# Fitting an antibody to CaiE: what does each edit change?

The surface this antibody Fv covers is a patchwork of short strands and loops, where charged side chains mix with glycines and aromatic rings. It belongs to the carnitine operon protein CaiE from Burkholderiales, whose sequence here may represent just one domain.

Target: MTCYELSGKRPCIDASSFVHESAVLIGDVHIGPGCYIGPCASLRGDFGRIEVGAGSNIQDCCVLHVAHGEFCRLEINSHIGHGAIVHGAHIGRDAMIGMNAVVMDGVEVGDTAIVGACAFLAGGATYSARHARNWSACARRTRAHAE

Starting design: VH: EVQLVQSGAEVKKPGASVKVSCKASGYTSLAYGIYWVRQAPGQGLEWIGEINALFDEKNFNEKFKSRATLTVDTSTSTAYLELSSLRSEDTAVYYCARRTRRLYWGQGTLVTVSS VL: DIQMTQSPSSLSASVGDRVTITCKASQNIYGYLAWFQQKPGKAPKGLIRSSSILYSGVPSRFSGSGSGTDFTLTISSLQPEDFATYYCQQYYSDVKTFGQGTKVEIK

Structure prediction before any mutation:
């Protein structure tokens, strides 16, 4: 993995976690124990902090970013599917984010929630396990309109 | 909206201990960036310490380090500040706060220490 | 610990005035600086994070600037609801510290 300092902050990675050599970690990034960070993942904390809770799994080509003064927080055992973008959001314990989903600033995904593949979660919203299922349907419609 | 709801006012004698609670309401699970601030009457804000239960990290203002205990009950989403060996100068309003994308403050808990 | 020194400790101003409050850190804190507003009997309210970024819902008459050790909060045109005490806070260090506060009073 490649780690870079930004504004006096360096990534802090628990020794028990695996970070693929092609992953890029920049700035205020904190990786808890037993995590997996997959190939080509990009985690960048710009004056904000990215927190990855124990046992979490971040799959290939995911992007985690946080706006200045913000937090991007993944709770224990969260799963971020291939190619997903999580931007300044809070992902609950045991939650699953589907492949290529886009989770925008201020979204809170509840514990055990499942977000469908290619879902779009608009900023500022809160999603429980029940609400996250409904968002999958909405995201599917939104994607269809874009085509 | 997410709120931090604190326990009620307390009156204590010097030498006693006080335990102030701070419960996160709403859809947010465990509050991972809870810090505590106090404000004595007519005085400025004073940072006490912080706890991040996600990483089992605690940081304290040196002034309080020997007397303050910070804990989090993950099952109830409640943070606690316990301050022991109370003195009259510990009379203050105690706030919990969470700095995330949105900045949340508890309503404050007045602790009065008097003989 | 990183010392935060605010200037002035208090000031008197009229509605419509431009108000400037400064905050100086004892060491480089880069841009890890927040500003808070507090009205009597109420909890503090966040105004600015990262030296210059407004929290949601904060009026655009508030602005922040600076980096390193010297920081400024500006209110471009003071409103009646802006009479309050203002605090800076550094959050670069694990041990956070506030400035002593600046009270903005009606002239």
């Amino acid at each position: 993995m490649t780690c870079y300092e930004l504004s006096g902050k360096r990534p802090c990675i628990d020794a028990s976690s695996f970070v693929h050599e092609s992953a890029v970690l920049i700035g205020d990034v904190h990786i808890g124990p037993g995590c997996y960070i997959g190939p080509c993942a990009s985690l960048r904390g710009d004056f904000g902090r990215i927190e990855v809770g124990a046992g979490s799994n971040i799959q290939d080509c995911c992007v985690l970013h946080v706006a200045h003064g913000e937090f991007c927080r993944l709770e224990i055992n969260s799963h971020i599917g291939h190619g997903a973008i999580v931007h300044g959001a809070h992902i609950g314990r045991d939650a699953m984010i589907g492949m290529n989903a886009v989770v925008m600033d201020g979204v809170e995904v509840g514990d055990t929630a499942i977000v469908g593949a290619c879902a779009f979660l608009a900023g500022g919203a809160t999603y429980s396990a029940r609400h996250a299922r409904n968002w999958s349907a909405c995201a599917r419609r939104t994607r269809a309109h874009a085509e | 909206e997410v709120q931090l709801v604190q326990s009620g006012a307390e009156v204590k004698k010097p030498g006693a201990s006080v335990k102030v609670s701070c419960k996160a309401s709403g859809y947010t699970s465990l509050a991972y960036g809870i810090y505590w601030v106090r404000q004595a009457p007519g005085q400025g804000l004073e940072w006490i310490g912080e706890i991040n239960a996600l990483f089992d990290e605690k940081n304290f203002n040196e002034k309080f380090k020997s007397r303050a205990t910070l804990t989090v009950d993950t099952s109830t989403s409640t943070a606690y500040l316990e301050l022991s060996s109370l003195r009259s100068e510990d009379t203050a309003v105690y706030y919990c706060a969470r700095r995330t994308r949105r900045l949340y403050w508890g309503q404050g808990t007045l602790v009065t220490v008097s003989s | 610990d990183i010392q935060m020194t605010q200037s002035p400790s208090s000031l008197s101003a009229s509605v419509g005035d431009r108000v400037t409050i400064t905050c100086k850190a004892s060491q480089n804190i880069y841009g890890y600086l927040a500003w808070f507003q507090q009205k009597p009997g109420k909890a503090p309210k966040g105004l600015i994070r990262s030296s210059s970024i407004l929290y949601s819902g904060v009026p655009s008459r508030f602005s922040g600037s600076g980096s390193g050790t010297d920081f400024t909060l500006t209110i471009s045109s003071l409103q009646p609801e802006d009479f309050a005490t203002y605090y800076c806070q550094q959050y670069y260090s694990d041990v956070k510290t506030f400035g002593q506060g600046t009270k903005v009073e009606i002239k």

All structures and outcomes here are computed predictions, with nothing measured in a lab. Antibody residues are marked heavy or light and numbered sequentially along each chain; unmarked residues are the target's. Each trial is compared with the working design, the best so far.

## 1. Heavy R99Y + light R49K

Heavy R99 in CDR-H3 rests against F71, while light R49 in the framework salt-bridges E70 and hydrogen-bonds to the H68 backbone. What happens with tyrosine and lysine in their places?

The pair comes out ahead in the prediction and becomes the working design. Heavy Y99 still meets F71, and light K49 keeps the salt bridge while bonding to the G69 backbone. Heavy Y32 gains H90, and heavy R98 no longer sits near the like-charged R73. Ring pairing and reduced repulsion may help, though neither edit is tested alone.

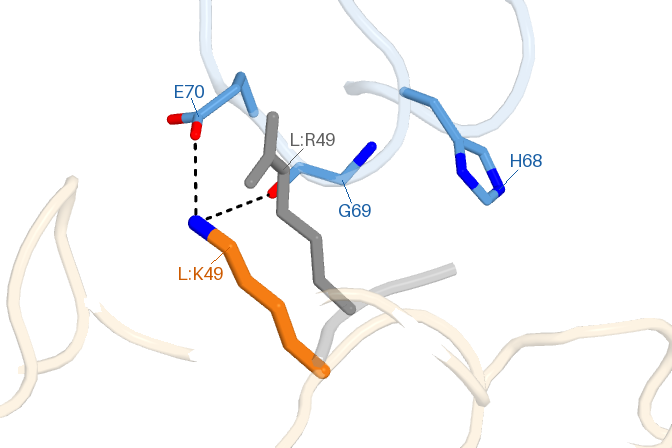
Light R49K beside H68, G69 and E70, with the old side chain gray, the new one orange and target residues blue. Only one of the repeated predictions is pictured each time, with dashes for its possible hydrogen bonds; a bond that most other predictions lack is treated as absent in the text.

## 2. Heavy Y99I + light Y92T

Heavy Y99 touches F71, and light Y92 in CDR-L3 lies along G8 and K9, hydrogen-bonding to both. How do smaller, branched side chains fare?

They come out behind. Heavy I99 retains F71, but light T92 keeps only its backbone bond to K9, and heavy R101 loses its salt bridge to E70. Threonine probably covers too little of the loop, although either edit could be responsible.

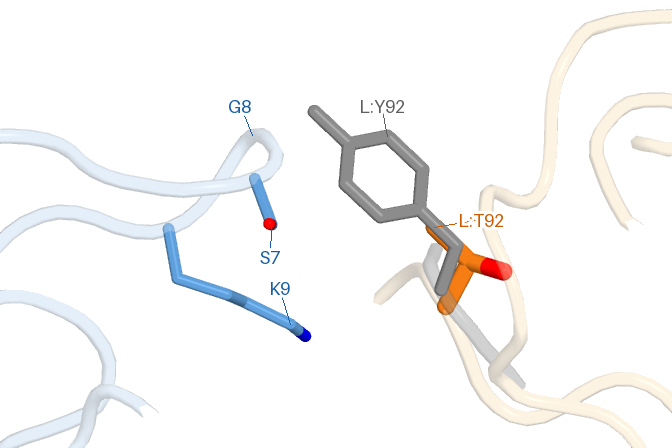
Light Y92T with S7, G8 and K9.

## 3. Heavy F55S + light Y30N

Heavy F55 in CDR-H2 nestles against H30, G32, E51 and V52, and light Y30 in CDR-L1 covers S7 and G8. What if both become small and polar?

The prediction puts this variant far behind, with no reliable placement on the target. Losing both rings plausibly removes too much packing surface.

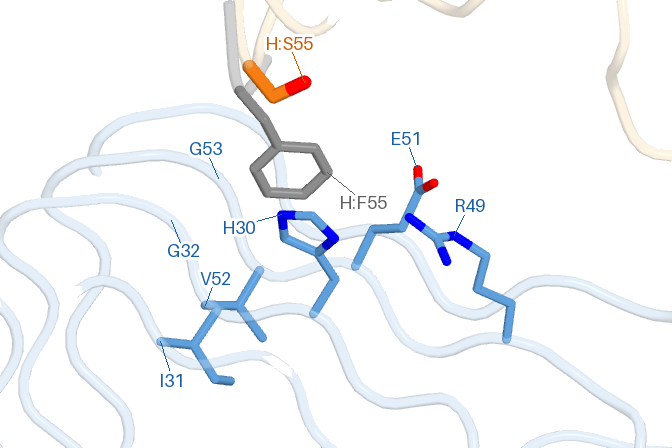
Heavy F55S laid onto the earlier design's pose, near H30, G32, E51 and V52.

## 4. Heavy Y32D + heavy L54K

Heavy Y32 in CDR-H1 contacts R73, E75 and H90, and heavy L54 in CDR-H2 leans on E75. What does introducing charges do?

The design falls far behind, and its binding geometry becomes uncertain. The charges look complementary to R73 and E75, but stripping water from them may cost more than pairing repays.

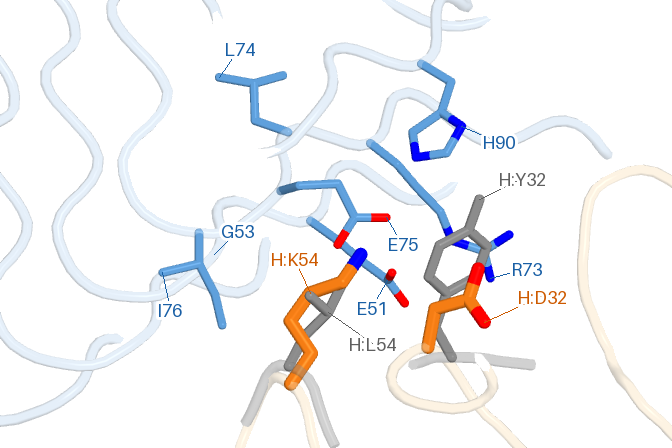
Heavy L54K + heavy Y32D among E51, R73, E75 and H90.

## 5. Heavy Y32L

Heavy Y32 packs against R73, E75 and H90, also hydrogen-bonding to H90. How does leucine compare?

Leucine comes out ahead and joins the working design. It touches R73 and H90 without the hydrogen bond. A compact nonpolar group may fit better beside the arginine's hydrocarbon stem, though the contacts alone do not explain the gain.

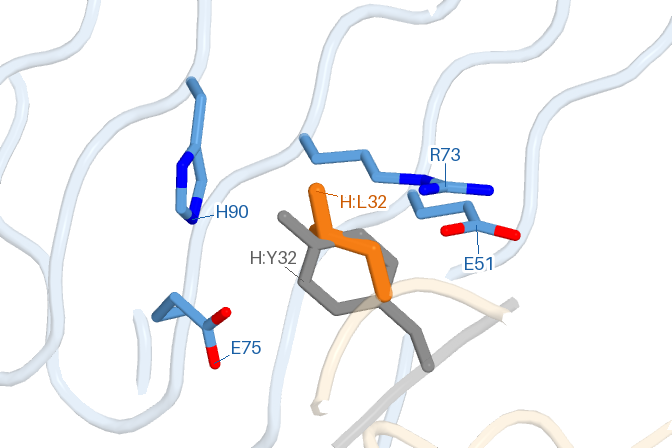
Heavy Y32L with R73, E75 and H90.

## 6. Heavy N52A + light Y30E

Heavy N52 in CDR-H2 hydrogen-bonds to E51, and light Y30 covers S7 and G8. What follows from alanine and glutamate here?

The pair lands far behind, without a trustworthy modelled complex. Alanine's side chain cannot hydrogen-bond, and glutamate replaces a broad ring with a charge; either could be the cause.

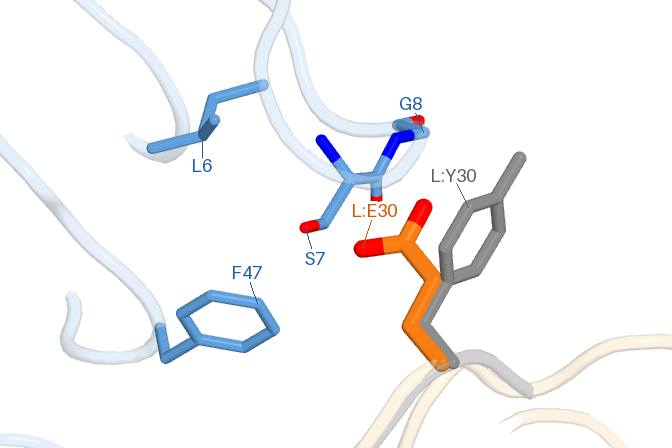
Light Y30E laid onto the earlier design's pose, near L6, S7, G8 and F47.

## 7. Light K96R

Light K96 in CDR-L3 has no lasting contact with the target. Does arginine change anything?

The prediction is about level, so lysine stays. Arginine also finds no steady partner, which likely explains the tie.

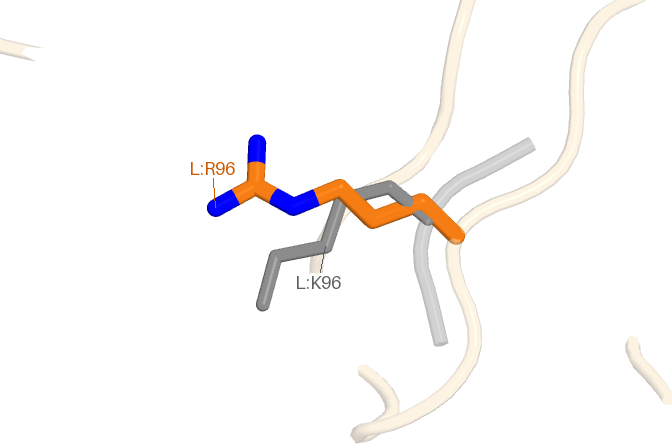
Light K96R, with no target residue close enough to draw.

## 8. Light G31S + light Y92R

Light G31 in CDR-L1 grazes F47, while light Y92 packs and hydrogen-bonds along G8 and K9. How do serine and arginine do?

This variant comes out behind. Light S31 makes no steady contact. Light R92 preserves the hydrogen bonds but stops packing on K9 and brings a positive charge near it, making repulsion a plausible cause.

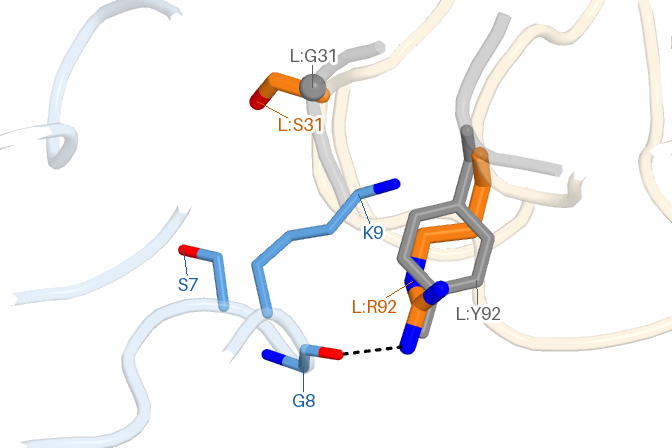
Light Y92R + light G31S near S7, G8 and K9.

## 9. Light K49S

Light K49 touches G69 and salt-bridges E70. What happens when it shrinks to serine?

Serine trails in the prediction. It bonds to the H68 backbone but gives up E70, and elsewhere heavy F55 loses V52. The missing charge pair probably matters, even though heavy R98 gains a salt bridge to E108.

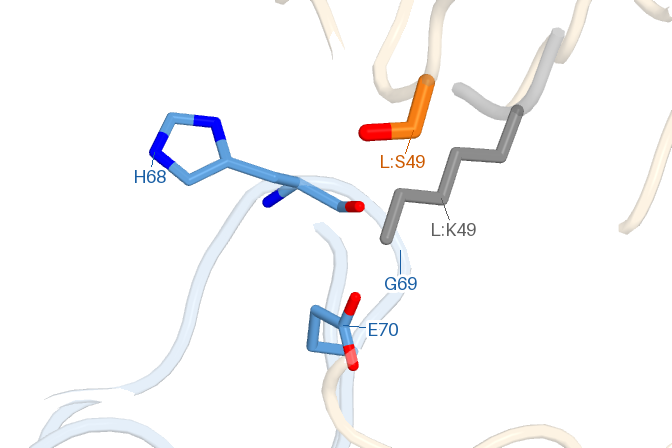
Light K49S beside H68, G69 and E70.

## 10. Heavy Y99F + heavy R101H

Heavy Y99 packs on F71, and its CDR-H3 neighbour heavy R101 contacts G106 and salt-bridges E70. What do phenylalanine and histidine bring?

They finish far behind. Heavy F99 only brushes F71, while heavy H101 keeps G106 and trades E70 for a hydrogen bond to E108. Heavy R102 also reaches E108, suggesting a shifted loop whose new bonds do not offset the losses.

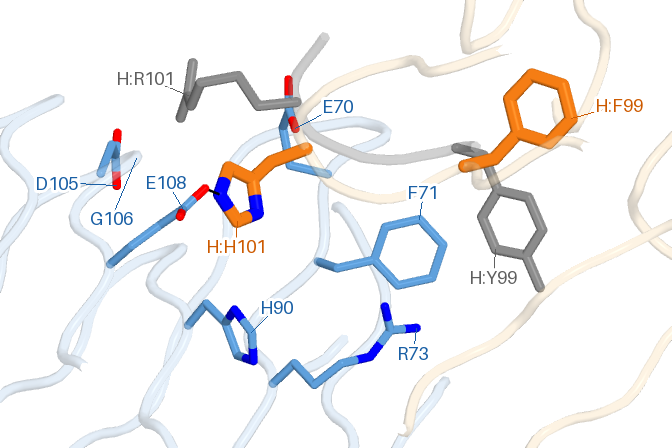
Heavy R101H + heavy Y99F with E70, F71, G106 and E108.

## 11. Heavy F55Y + light Y91R

Heavy F55 sits against H30, G32, E51 and V52, while light Y91 in CDR-L3 skims G69. What comes of adding a hydroxyl and a charge?

The result is far behind, with no convincing docked arrangement. The hydroxyl may crowd its site, or arginine may disturb the light loop.

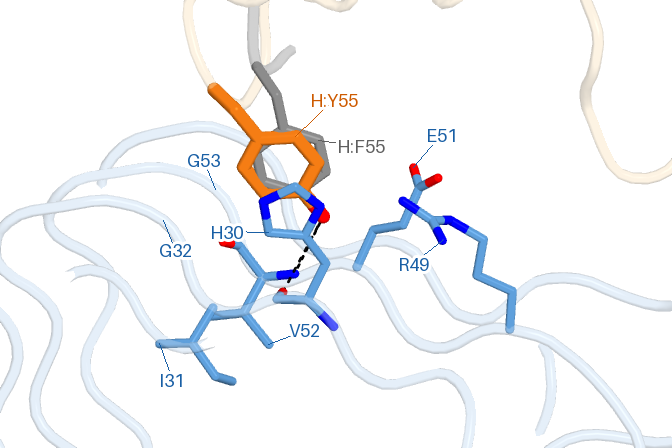
Heavy F55Y near H30, G32, E51 and V52.

## 12. Light G31S + light I53F

Light G31 grazes F47, and light I53 in CDR-L2 only just reaches H68. How does the design respond to serine and phenylalanine?

It comes out ahead, and both edits enter the working design. Light F53 packs against H68, while light S31 again lacks a steady partner. Contact between the rings is the likelier explanation, but it is not isolated.

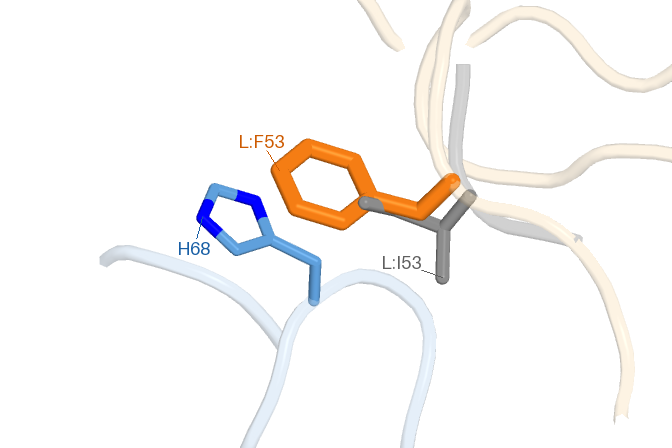
Light I53F beside H68.

## 13. Heavy R101F

In the current working design, heavy R101 touches only G106. What does an aromatic ring do there?

The two finish roughly even, and arginine stays. Heavy F101 spreads across A89, H90, G106 and E108, and heavy A31, heavy L54 and heavy T100 gain contacts too. Why this brings no advantage is unclear.

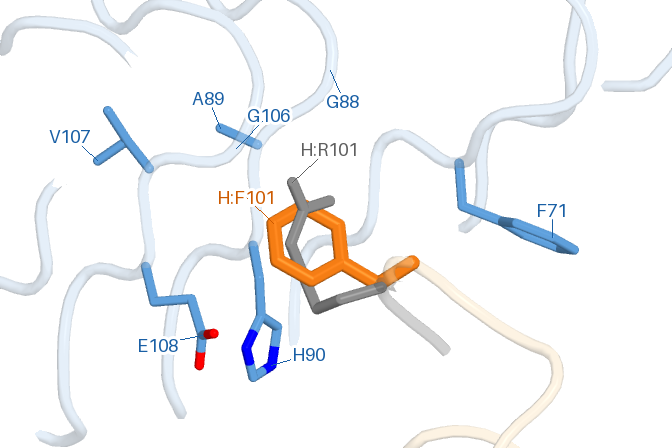
Heavy R101F among A89, H90, G106 and E108.

## 14. Heavy L54H + light S50L

Heavy L54 lies against E51, G53 and E75, and light S50 in CDR-L2 touches H68. How do histidine and leucine fit?

The prediction places them far behind. Heavy H54 leaves E51 and G53, contacting E75 and I76, while light L50 meets H68 and G69. New contacts elsewhere, including heavy E57 with H30, suggest that these bulkier residues shift the antibody unfavorably.

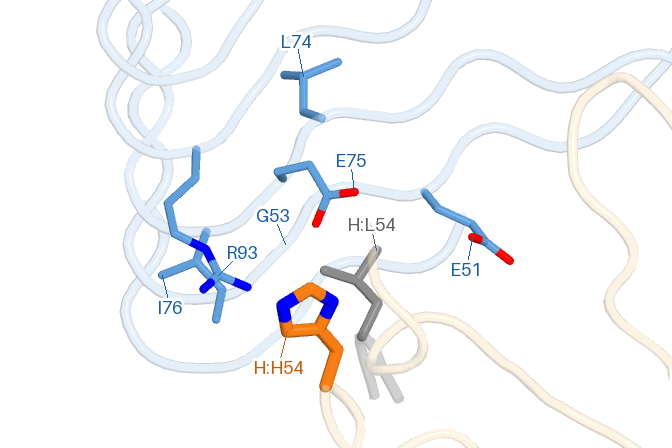
Heavy L54H near E51, G53, E75 and I76.

## 15. Heavy F55W + light Y30V

Heavy F55 occupies the patch around H30 and V52, and light Y30 covers S7 and G8. What if the first grows and the second shrinks?

The variant comes out far behind and cannot be placed with confidence. Tryptophan may be too bulky, or valine too small to cover the loop.

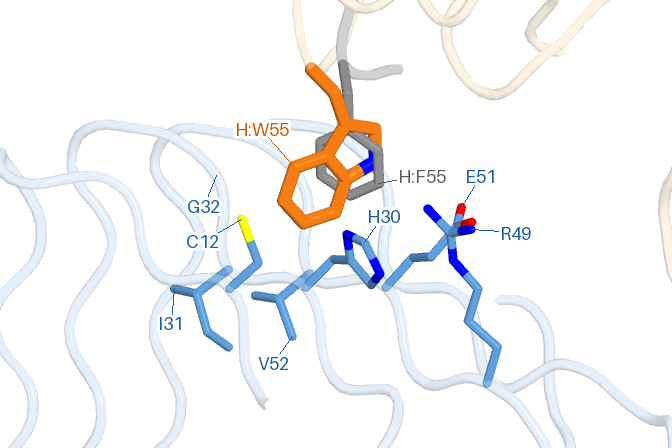
Heavy F55W near H30, G32, E51 and V52.

## 16. Heavy Y99W

Heavy Y99 rests on F71. How does a larger ring system compare?

It draws about level, so tyrosine remains. Heavy W99 keeps F71 and adds a hydrogen bond to the G69 backbone. Both rings probably serve the same packing role.

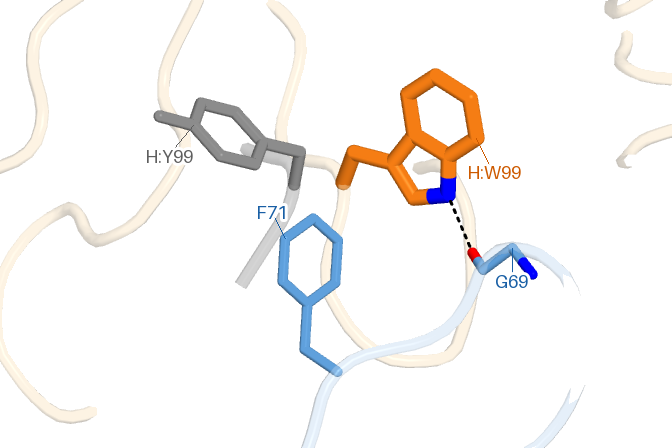
Heavy Y99W with G69 and F71.

## What does this target want from a binder?

The best design, from trial 12, carries heavy Y32L + heavy R99Y + light G31S + light R49K + light I53F. It comes out far ahead of the start, with a confidently predicted interface.

Final design: VH: EVQLVQSGAEVKKPGASVKVSCKASGYTSLALGIYWVRQAPGQGLEWIGEINALFDEKNFNEKFKSRATLTVDTSTSTAYLELSSLRSEDTAVYYCARYTRRLYWGQGTLVTVSS VL: DIQMTQSPSSLSASVGDRVTITCKASQNIYSYLAWFQQKPGKAPKGLIKSSSFLYSGVPSRFSGSGSGTDFTLTISSLQPEDFATYYCQQYYSDVKTFGQGTKVEIK

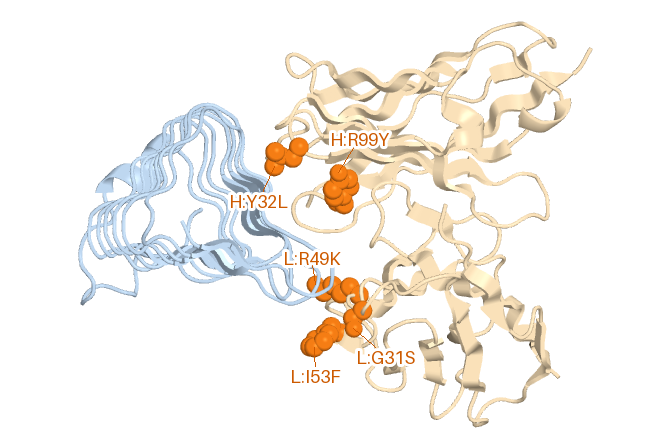
The whole final complex, target pale blue and binder pale orange, with side chains that differ from the start as orange spheres.

On the heavy chain, the predictions favor leucine at 32 against R73 and E75, and tyrosine or tryptophan at 99 against F71. Heavy L54 and heavy F55 supply nonpolar packing around E51, while heavy N52 and heavy S29 hydrogen-bond to E51 and E75 respectively. Heavy 101 accepts arginine or phenylalanine.

On the light chain, they favor a positive side chain at 49 for E70, a ring at 53 for H68, and tyrosines at 30, 32 and 92 along the S7 to K9 loop.

They disfavor shortening light K49 to serine, adding charges at heavy 32 and 54 together, and placing positive charge beside K9. Every trial replacing heavy F55 or light Y30 loses its confident placement, so both look worth keeping, although that evidence, like that for heavy N52, heavy L54 and light Y92, comes only from paired edits. Extra contacts alone do not guarantee stronger predicted binding.